Student: The target is a HEPN domain-containing protein from Betaproteobacteria, and the binder is a nanobody, each numbered sequentially along its chain.
Target sequence: MTDEAKFNRFSIALKDFEKAKAFLAEAKNQQYGGLIHEALVFSAIICYFRPFTHNEKDPNSAAAPKLELSDFAPLSPDELCIHEICKELRNKALAHAEIKHHPTRLDRETGLISSAIFSLVGRAPDLEGLSELICKFIKQCHNKRADYVHAVRAP
Starting binder: QVKLEESGGGLVQAGRSLRLSCAASEHDPNTKVMGWFRQAPGKERESVAVIAVSDGETSYADSVKGRFTISRDNAKKTLYLQMNSLKPEDTAVYYCAAVQYGYRISTSWGQGTQVTVSS

Predicted complex (target, then binder):
């Protein structure tokens, strides 16, 4: 992967992490356990994990790699656990979304969102811990981009 | 509750290698992360290496990166730490840990195994 591609990958990840952080910040303004709170928490988890999934936005790039945890500073066991919980919840949501929907449960916008996040109560990660981890990754994305900035600047 | 038992510690000369093992008493689906920690005399316990149970993704302390390798044998329920190019500053009690998530994050610890690296 070229230095320009690395720079761009961290820039894309930065956008996803910033969106996840914003969703968590707004969730604090909502009633805990309410539909809007759970929708925002789930949206944050999806955005948080997107940098660690394969990027399909460039179909001509055979090696458009995801970010790996090794691209970042060492994680504590609790931080890695939070990461694994987010992965599990994202994967469950994807498996749930692939099940045929029943129109009587999905005739309303909030019904679909509720169904997607139905099992978050008691299973969501430590949200303060997730917010702190996201902030760490945002800072590191800025630092990592600086390592490759020469690849996108004119000499 | 997962019970953890470390083995493989001992006295070793600098530059040599040692392999630690940690046997888990049972398979626990709530265990998300396993890891190795160490505590030198007069210092706080620090993370050395951690591994995700789901896919084996790892994270290493900077002080051991490139020298230590964490691995897990799912069939034997055993966690390993291969320690190469050992230095006197690696001298510590090494602890195996399992990080579980049920309704909260909690950690199970082994009793520890002493590693002493002589000059």
């Amino acid at each position: 992967m070229t230095d320009e591609a690395k720079f761009n990958r961290f820039s894309i990840a930065l956008k996803d992490f910033e969106k996840a952080k914003a969703f968590l910040a707004e969730a604090k303004n909502q009633q805990y356990g309410g539909l809007i709170h759970e929708a925002l928490v789930f949206s944050a988890i999806i955005c948080y994990f997107r940098p660690f999934t394969h990027n399909e936005k460039d179909p001509n790039s055979a090696a458009a790699p995801k970010l790996e945890l090794s691209d970042f500073a060492p994680l504590s066991p609790d931080e890695l656990c939070i990461h694994e919980i987010c992965k599990e919840l994202r994967n469950k949501a994807l498996a749930h979304a692939e099940i045929k929907h029943h129109p009587t449960r999905l005739d309303r916008e909030t019904g679909l969102i509720s169904s997607a996040i139905f099992s978050l109560v008691g299973r969501a990660p430590d949200l303060e811990g997730l917010s702190e981890l996201i902030c760490k990754f945002i800072k590191q994305c800025h630092n990592k981009r600086a390592d490759y900035v020469h690849a996108v600047r004119a000499p | 509750q997962v019970k953890l038992e470390e083995s493989g510690g001992g006295l070793v000369q600098a530059g040599r290698s040692l392999r630690l093992s940690c046997a888990a008493s049972e398979h626990d689906p709530n265990t998300k992360v396993m890891g190795w920690f160490r505590q030198a005399p007069g210092k706080e316990r620090e993370s050395v290496a951690v591994i995700a149970v789901s896919d084996g993704e790892t994270s290493y302390a900077d002080s051991v990166k490139g020298r230590f390798t964490i691995s897990r044998d799912n069939a034997k329920k055993t966690l390993y730490l291969q320690m190469n190019s050992l230095k006197p500053e690696d001298t510590a009690v090494y602890y195996c840990a399992a990080v579980q998530y049920g309704y909260r994050i909690s950690t199970s610890w082994g009793q520890g195994t002493q590693v002493t690296v002589s000059s």
Every structure here is computed, and every change in binding is a model's estimate, not a lab measurement. Round one pairs V33R with G102S. The binder's Val33, in CDR1, touches the target's Pro77, Leu80 and Cys81, while Gly102, in CDR3, only grazes Gly122. Does the pair leave the binding affinity intact?

Tutor: No, predicted affinity drops sharply. The model no longer settles on a clear docked arrangement, so there are no new contacts to read. A likely reason is that Arg33 brings a positive charge to a mostly hydrophobic spot, though the pair doesn't separate the two substitutions. The starting design remains the baseline.

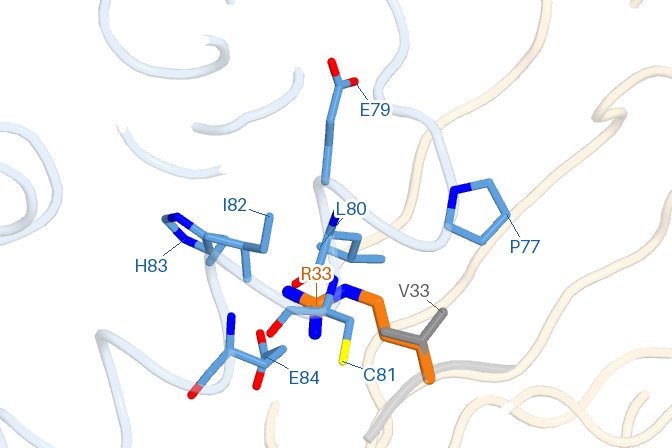
V33R laid onto the earlier pose, with the old side chain in gray, the new one in orange and target residues including Pro77, Leu80 and Cys81 in blue. Each close-up shows one of several predicted models, with close polar atoms joined by dashes; the text goes by what most predictions agree on, which may be fewer bonds.

Student: Next come V53I, G102A and I105P. Val53, in CDR2, has no steady contact, Gly102 grazes the target's Gly122, and Ile105, in CDR3, touches Cys81 and Ile82. Any binding benefit?

Tutor: No benefit, no harm, by the prediction. Ile53 still has no steady contact and Ala102 still grazes Gly122, but Pro105 loses touch with Cys81 and Ile82. The contacts don't explain why that loss costs nothing. The baseline stays.

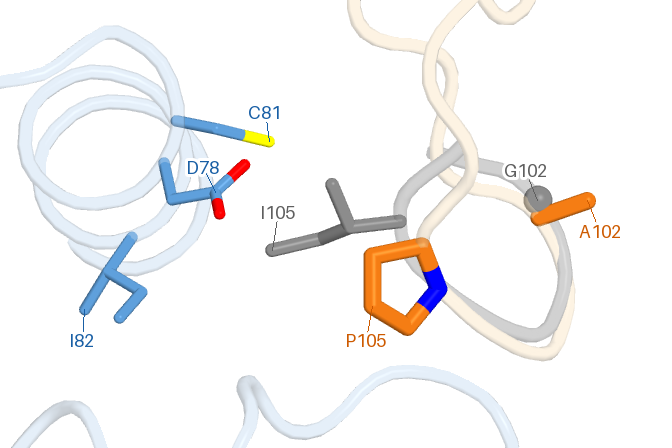
I105P and G102A in CDR3, near the target's Asp78, Cys81 and Ile82.

Student: Now K32E with S59F. Lys32, in CDR1, touches the target's Cys81 and forms a salt bridge with Glu88. Ser59, in CDR2, hydrogen-bonds to the backbone of Leu75. Compared with the baseline, does this version improve binding to the target?

Tutor: No, binding is predicted to decline steeply, again without a trustworthy pose. Glu32 would put a negative charge where Lys32 paired with the target's negative Glu88, which plausibly hurts. S59F may contribute too. The baseline is unchanged.

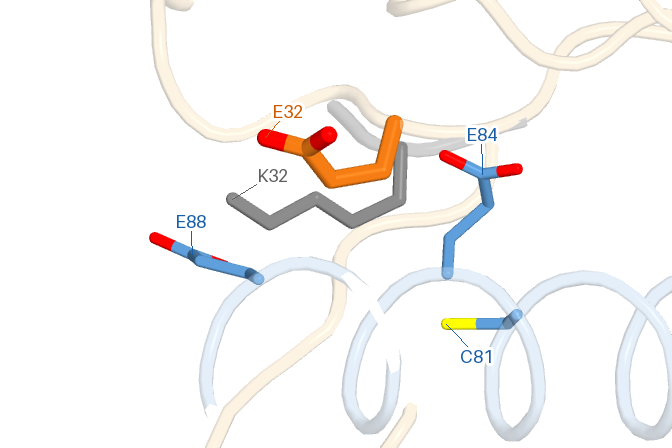
K32E laid onto the earlier pose, near the target's Cys81, Glu84 and Glu88.

Student: This round has Q100R and G102S, both in CDR3. Gln100 has no steady contact, and Gly102 grazes the target's Gly122. Is affinity left intact?

Tutor: No, predicted affinity increases. The new side chains do little themselves: Arg100 just brushes Cys81, and Ser102 still grazes Gly122. Nearby, the binder's Tyr101 now touches Pro125 and Ile105 touches Asp78. Those gains may account for the improvement, but the pair can't be split. Both substitutions carry forward into a new baseline.

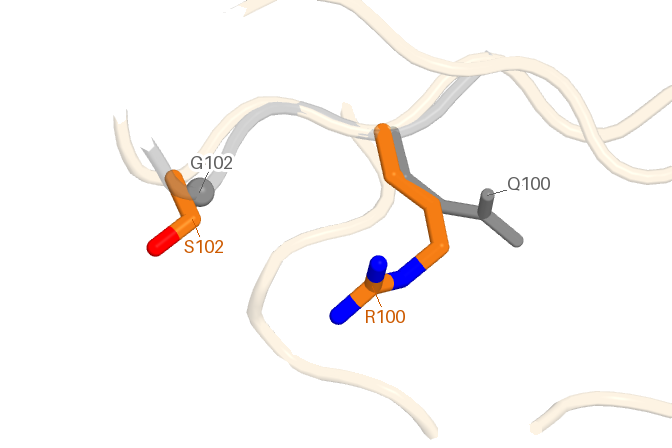
Q100R and G102S in CDR3, with no target residue close enough to be drawn.

Student: On that baseline, E57N and Y103D. Glu57, in CDR2, touches the target's Leu69 and forms a salt bridge with Lys87, but also sits near the negative Glu68 and Glu84. Tyr103, in CDR3, touches Gly122. Any binding benefit?

Tutor: None predicted, and no harm either. Asn57 keeps Leu69, and Asp103 only skims Gly122. The binder's Ser54 gains a hydrogen bond to Lys87, while Tyr101 loses Pro125. Perhaps removing Glu57's charge gives up one attraction and relieves two repulsions, roughly cancelling out. The baseline stays.

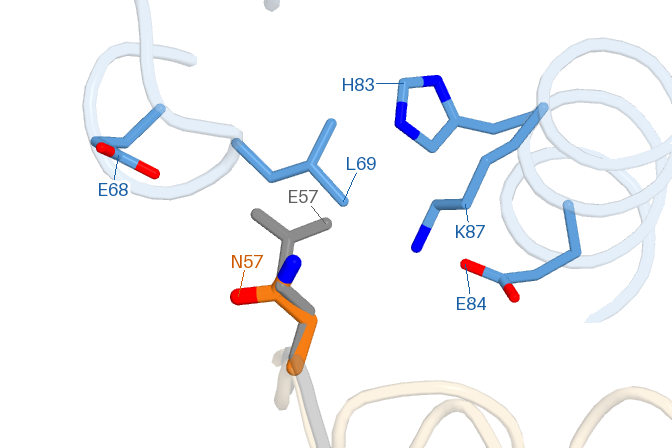
E57N in CDR2, near the target's Glu68, Leu69, Glu84 and Lys87.

Student: Then V33N with E57T. Val33 now touches the target's Leu80 and Cys81, and Glu57 has the contacts just described. Does this version improve binding over the baseline?

Tutor: No, a large decline is predicted, and the docked pose becomes unreliable. Asn33 is polar, a poor match for the hydrophobic Leu80, so it may be the main problem. Thr57 can't be cleared, however. The baseline holds.

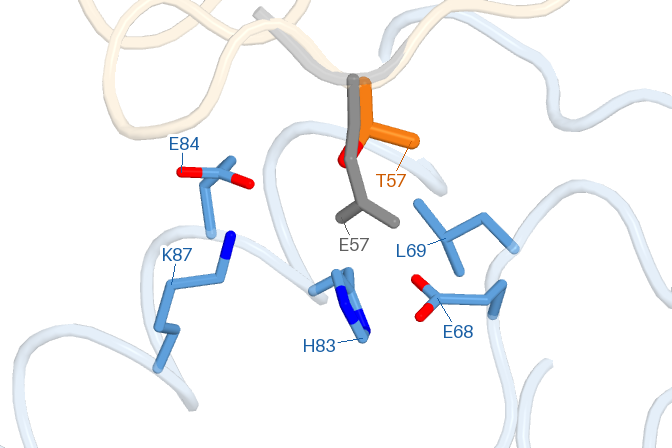
E57T laid onto the earlier pose, near the target's Glu68, Leu69, Glu84 and Lys87.

Student: Next, V99L and I105S, both in CDR3. Val99 touches the target's Cys81, and Ile105 touches Asp78 and Cys81. Is affinity intact?

Tutor: No, it is predicted to rise. Leu99 reaches both Pro77 and Cys81, while Ser105 has no steady contact. Elsewhere on the binder, Lys32 gains Ile85 and Ser54 a hydrogen bond to Lys87, Glu57 loses its salt bridge with Lys87, and Tyr101 swaps its hydrogen bond from the backbone of Ala124 to that of Asp126. The larger hydrophobic Leu99 may help, but the pair shares the credit. Both substitutions join the baseline.

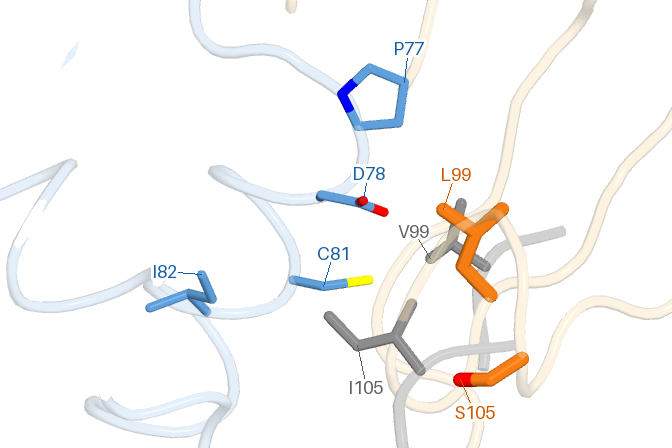
V99L and I105S in CDR3, near the target's Pro77, Asp78, Cys81 and Ile82.

Student: Now V33D, S59R and L99G together. Val33 touches the target's Leu80 and Cys81, Ser59 hydrogen-bonds to the backbone of Leu75, and Leu99 touches Pro77 and Cys81. Any binding benefit?

Tutor: None. The trio is a serious predicted liability, with no dependable pose. Asp33 and Gly99 would both remove hydrophobic side chains from the area around Pro77, Leu80 and Cys81, a plausible cause, although S59R is also in the mix. The baseline stays.

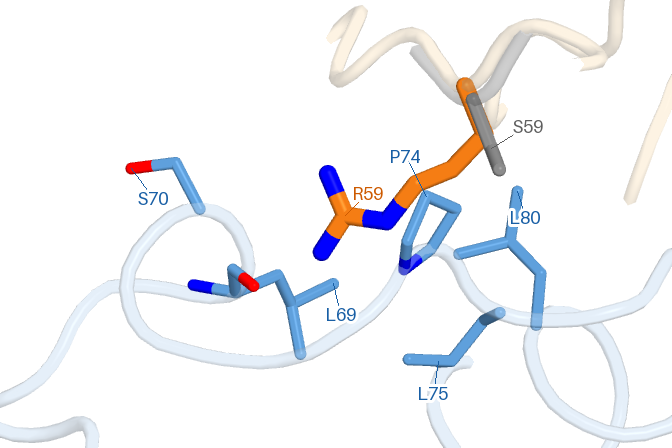
S59R laid onto the earlier pose, near the target's Leu69, Pro74 and Leu75.

Student: This round has A52F and V53K in CDR2, plus L99V, which restores the original Val. Ala52 touches the target's Leu80 and Glu84, Val53 has no steady contact, and Leu99 touches Pro77 and Cys81. Does this version improve binding over the baseline?

Tutor: Yes, binding is predicted to improve. Phe52 touches Leu69, Leu80, His83 and Glu84, Lys53 makes a backbone hydrogen bond to Glu84, and Val99 keeps both of Leu99's contacts. The pose shifts: the binder's Ser54 gains a backbone hydrogen bond to Glu84 and touches Glu88, while Val33 lets go of Cys81. Phe52's large aromatic ring probably covers more hydrophobic surface, though the three aren't tested apart. All three carry forward.

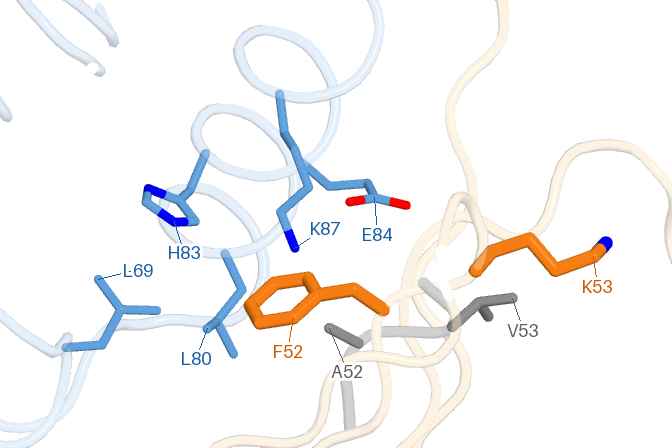
A52F and V53K in CDR2, near the target's Leu69, Leu80, His83 and Glu84.

Student: On the new baseline, D55E, S59E and Y101N. Asp55, in CDR2, forms a salt bridge with the target's Lys87, though Glu84 is also near. Ser59 grazes Leu69. Tyr101 touches Cys81 and Ile85 and hydrogen-bonds to the backbone of Ala124. Is affinity intact?

Tutor: No, it is predicted to fall sharply. Glu55 merely grazes Asn91, Glu59 touches Leu69 but sits near the like-charged Glu68, and Asn101 keeps only faint contact with Cys81 and Ile85. Losing the Lys87 salt bridge is one likely cost, even though Glu55 keeps the charge. The baseline stays.

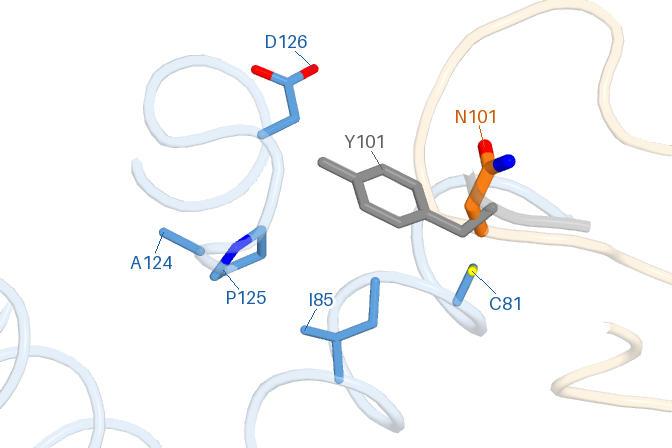
Y101N in CDR3, near the target's Cys81, Ile85 and Ala124.

Student: Next, S54A, D55M and S105P. Ser54 hydrogen-bonds to the target's Glu84 through both backbone and side chain, and touches Glu88. Asp55 pairs with Lys87. Ser105 now hydrogen-bonds to Asp78 and touches Cys81. Any binding benefit?

Tutor: None, and the predicted loss is large, with no pose to rely on. All three replacements have side chains that can't make the old polar interactions, a plausible shared cause. The baseline is unchanged.

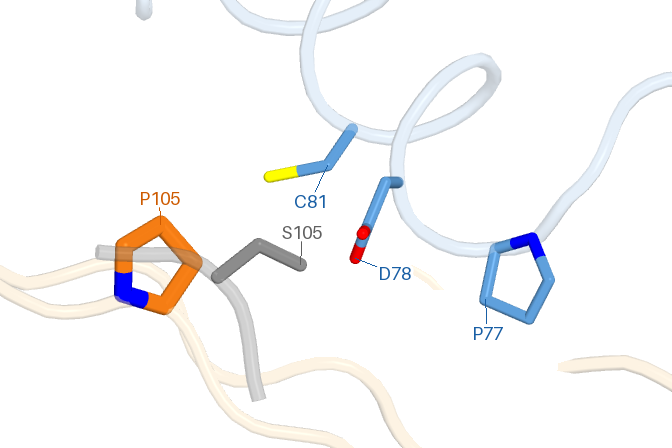
S105P laid onto the earlier pose, near the target's Pro77, Asp78 and Cys81.

Student: Now D55Y with S105G. The old contacts are the same: Asp55 with the target's Lys87, Ser105 with Asp78 and Cys81. Does this version improve binding over the baseline?

Tutor: No, a steep decline is predicted. Tyr55 finds a hydrogen bond to Asn91, and Gly105 makes a backbone hydrogen bond to Asp78. Those apparently don't make up for the lost charge pairing with Lys87, though S105G may matter as well. The baseline stays.

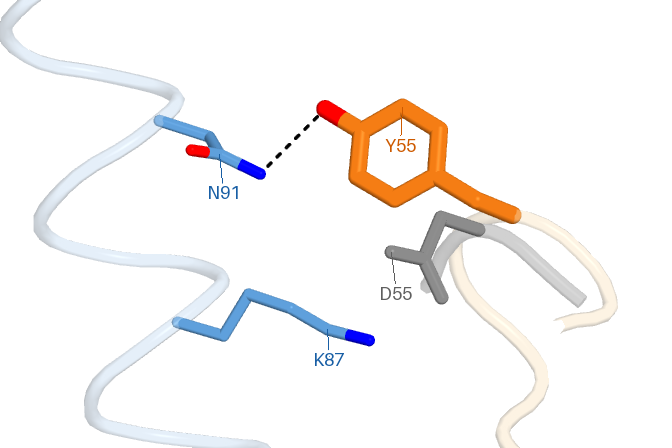
D55Y in CDR2, near the target's Lys87 and Asn91.

Student: Then S54P and E57V. Ser54 has its two hydrogen bonds to the target's Glu84, and Glu57 again has a salt bridge with Lys87. Is affinity intact?

Tutor: No, predicted affinity drops heavily, and the binder's placement is uncertain. Neither Pro54 nor Val57 has a polar side chain to replace what was there, which may explain the loss. The pair leaves the blame shared, and the baseline as it was.

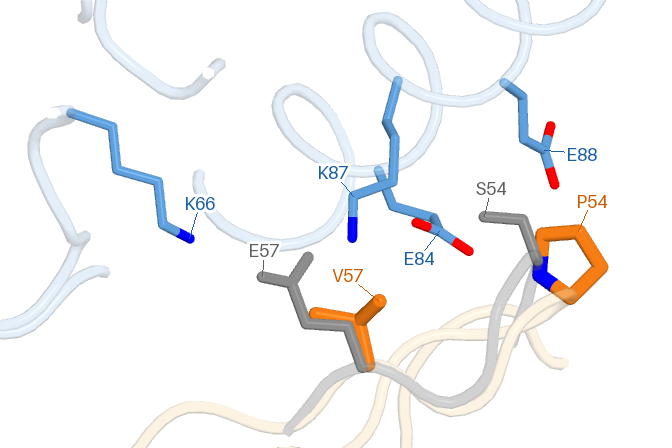
S54P and E57V laid onto the earlier pose, near the target's Glu84, Lys87 and Glu88.

Student: A gentler change at 54: S54T, with S105D. Ser54 bonds to the target's Glu84 and touches Glu88, and Ser105 bonds to Asp78. Any binding benefit?

Tutor: None. It is a large predicted liability. Thr54 keeps both hydrogen bonds to Glu84 but touches Lys87 instead of Glu88, while Asp105 has no steady contact. The binder's Asp55 and Thr107 also lose touch with Lys87 and Pro77. Asp105's negative charge facing Asp78 is a likely problem, but S54T isn't cleared. The baseline stays.

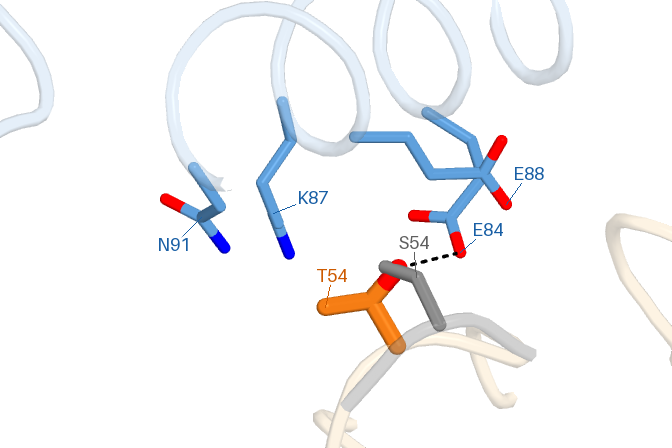
S54T in CDR2, near the target's Glu84, Lys87 and Glu88.

Student: Now D55S, Y101D and S105T. Asp55 pairs with the target's Lys87, Tyr101 touches Cys81 and Ile85 and bonds to the backbone of Ala124, and Ser105 bonds to Asp78. Does this version improve binding over the baseline?

Tutor: No, binding is predicted to decline greatly. Ser55 barely meets Lys87, Asp101 barely meets Cys81, and Thr105 has no steady contact. The binder's Lys53 also loses its backbone hydrogen bond to Glu84. Swapping aromatic Tyr101 for a small charged residue probably hurts, alongside the lost salt bridge. The baseline holds.

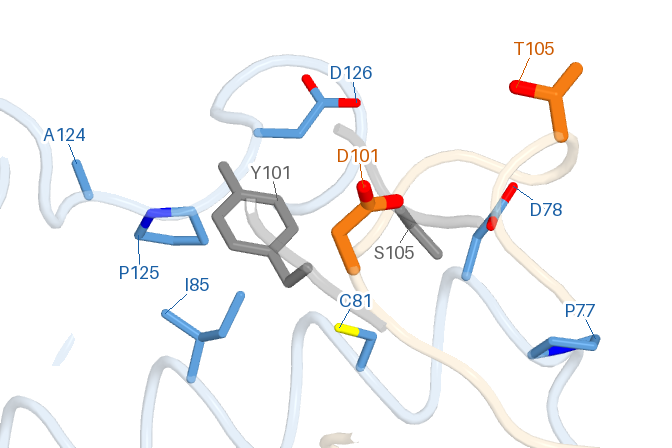
Y101D and S105T in CDR3, near the target's Asp78, Cys81, Ile85 and Ala124.

Student: V33Y with D55Q. Val33 touches the target's Leu80, and Asp55 pairs with Lys87. Is affinity intact?

Tutor: No, a large drop is predicted, without a convincing pose. Gln55 is neutral, so it can't form the salt bridge with Lys87. Tyr33 is bulkier than Val and may not fit, but the two aren't separated. The baseline stays.

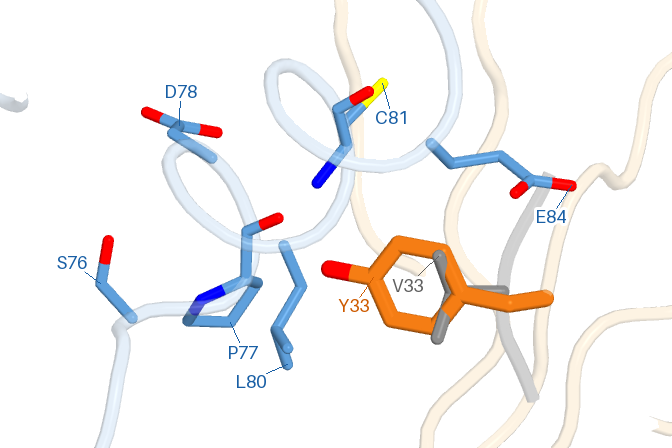
V33Y laid onto the earlier pose, near the target's Pro77, Leu80 and Cys81.

Student: So which design finishes as the overall best?

Tutor: The one set by A52F, V53K and L99V, which also carries Q100R, G102S and I105S. It is predicted to bind far better than the start.
Final binder: QVKLEESGGGLVQAGRSLRLSCAASEHDPNTKVMGWFRQAPGKERESVAVIFKSDGETSYADSVKGRFTISRDNAKKTLYLQMNSLKPEDTAVYYCAAVRYSYRSSTSWGQGTQVTVSS

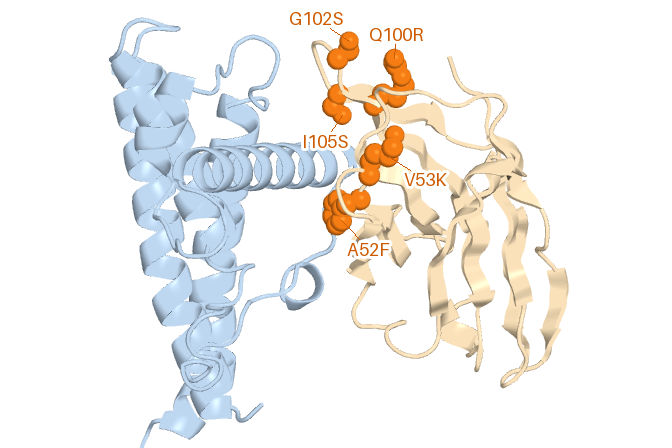
The whole final complex, with the target in pale blue, the binder in pale orange and the side chains that differ from the start as orange spheres.

Student: What does this target want from a binder?

Tutor: The predictions favor hydrophobic side chains over the target's Pro77, Leu80 and Cys81: a modest one at 33, Val or Leu at 99, and a large aromatic at 52. Arg, Asn, Asp and Tyr at 33 all appear in failed combinations.

Beside that patch lies a charged stretch. Lys32 suits Glu88, Ser54 suits Glu84, and Asp55 suits Lys87. Every replacement tried at 54 or 55 fell in a losing set, even the close relatives Thr and Glu, so these are best left alone. Position 57 is less clear: Asn was tolerated, while Thr and Val came in losing pairs.

In CDR3, keep Tyr101 for Cys81, Ile85 and the backbone of Ala124. Ser105 suits Asp78 in the final design, where Pro, Gly, Asp and Thr all came in losing sets. Ser59 is best kept small, since Phe, Arg and Glu fared no better. Above all, avoid charge or polarity against the hydrophobic patch, and negative charge facing Glu88 or Asp78. Most substitutions came in groups, so the blame at any single position remains tentative.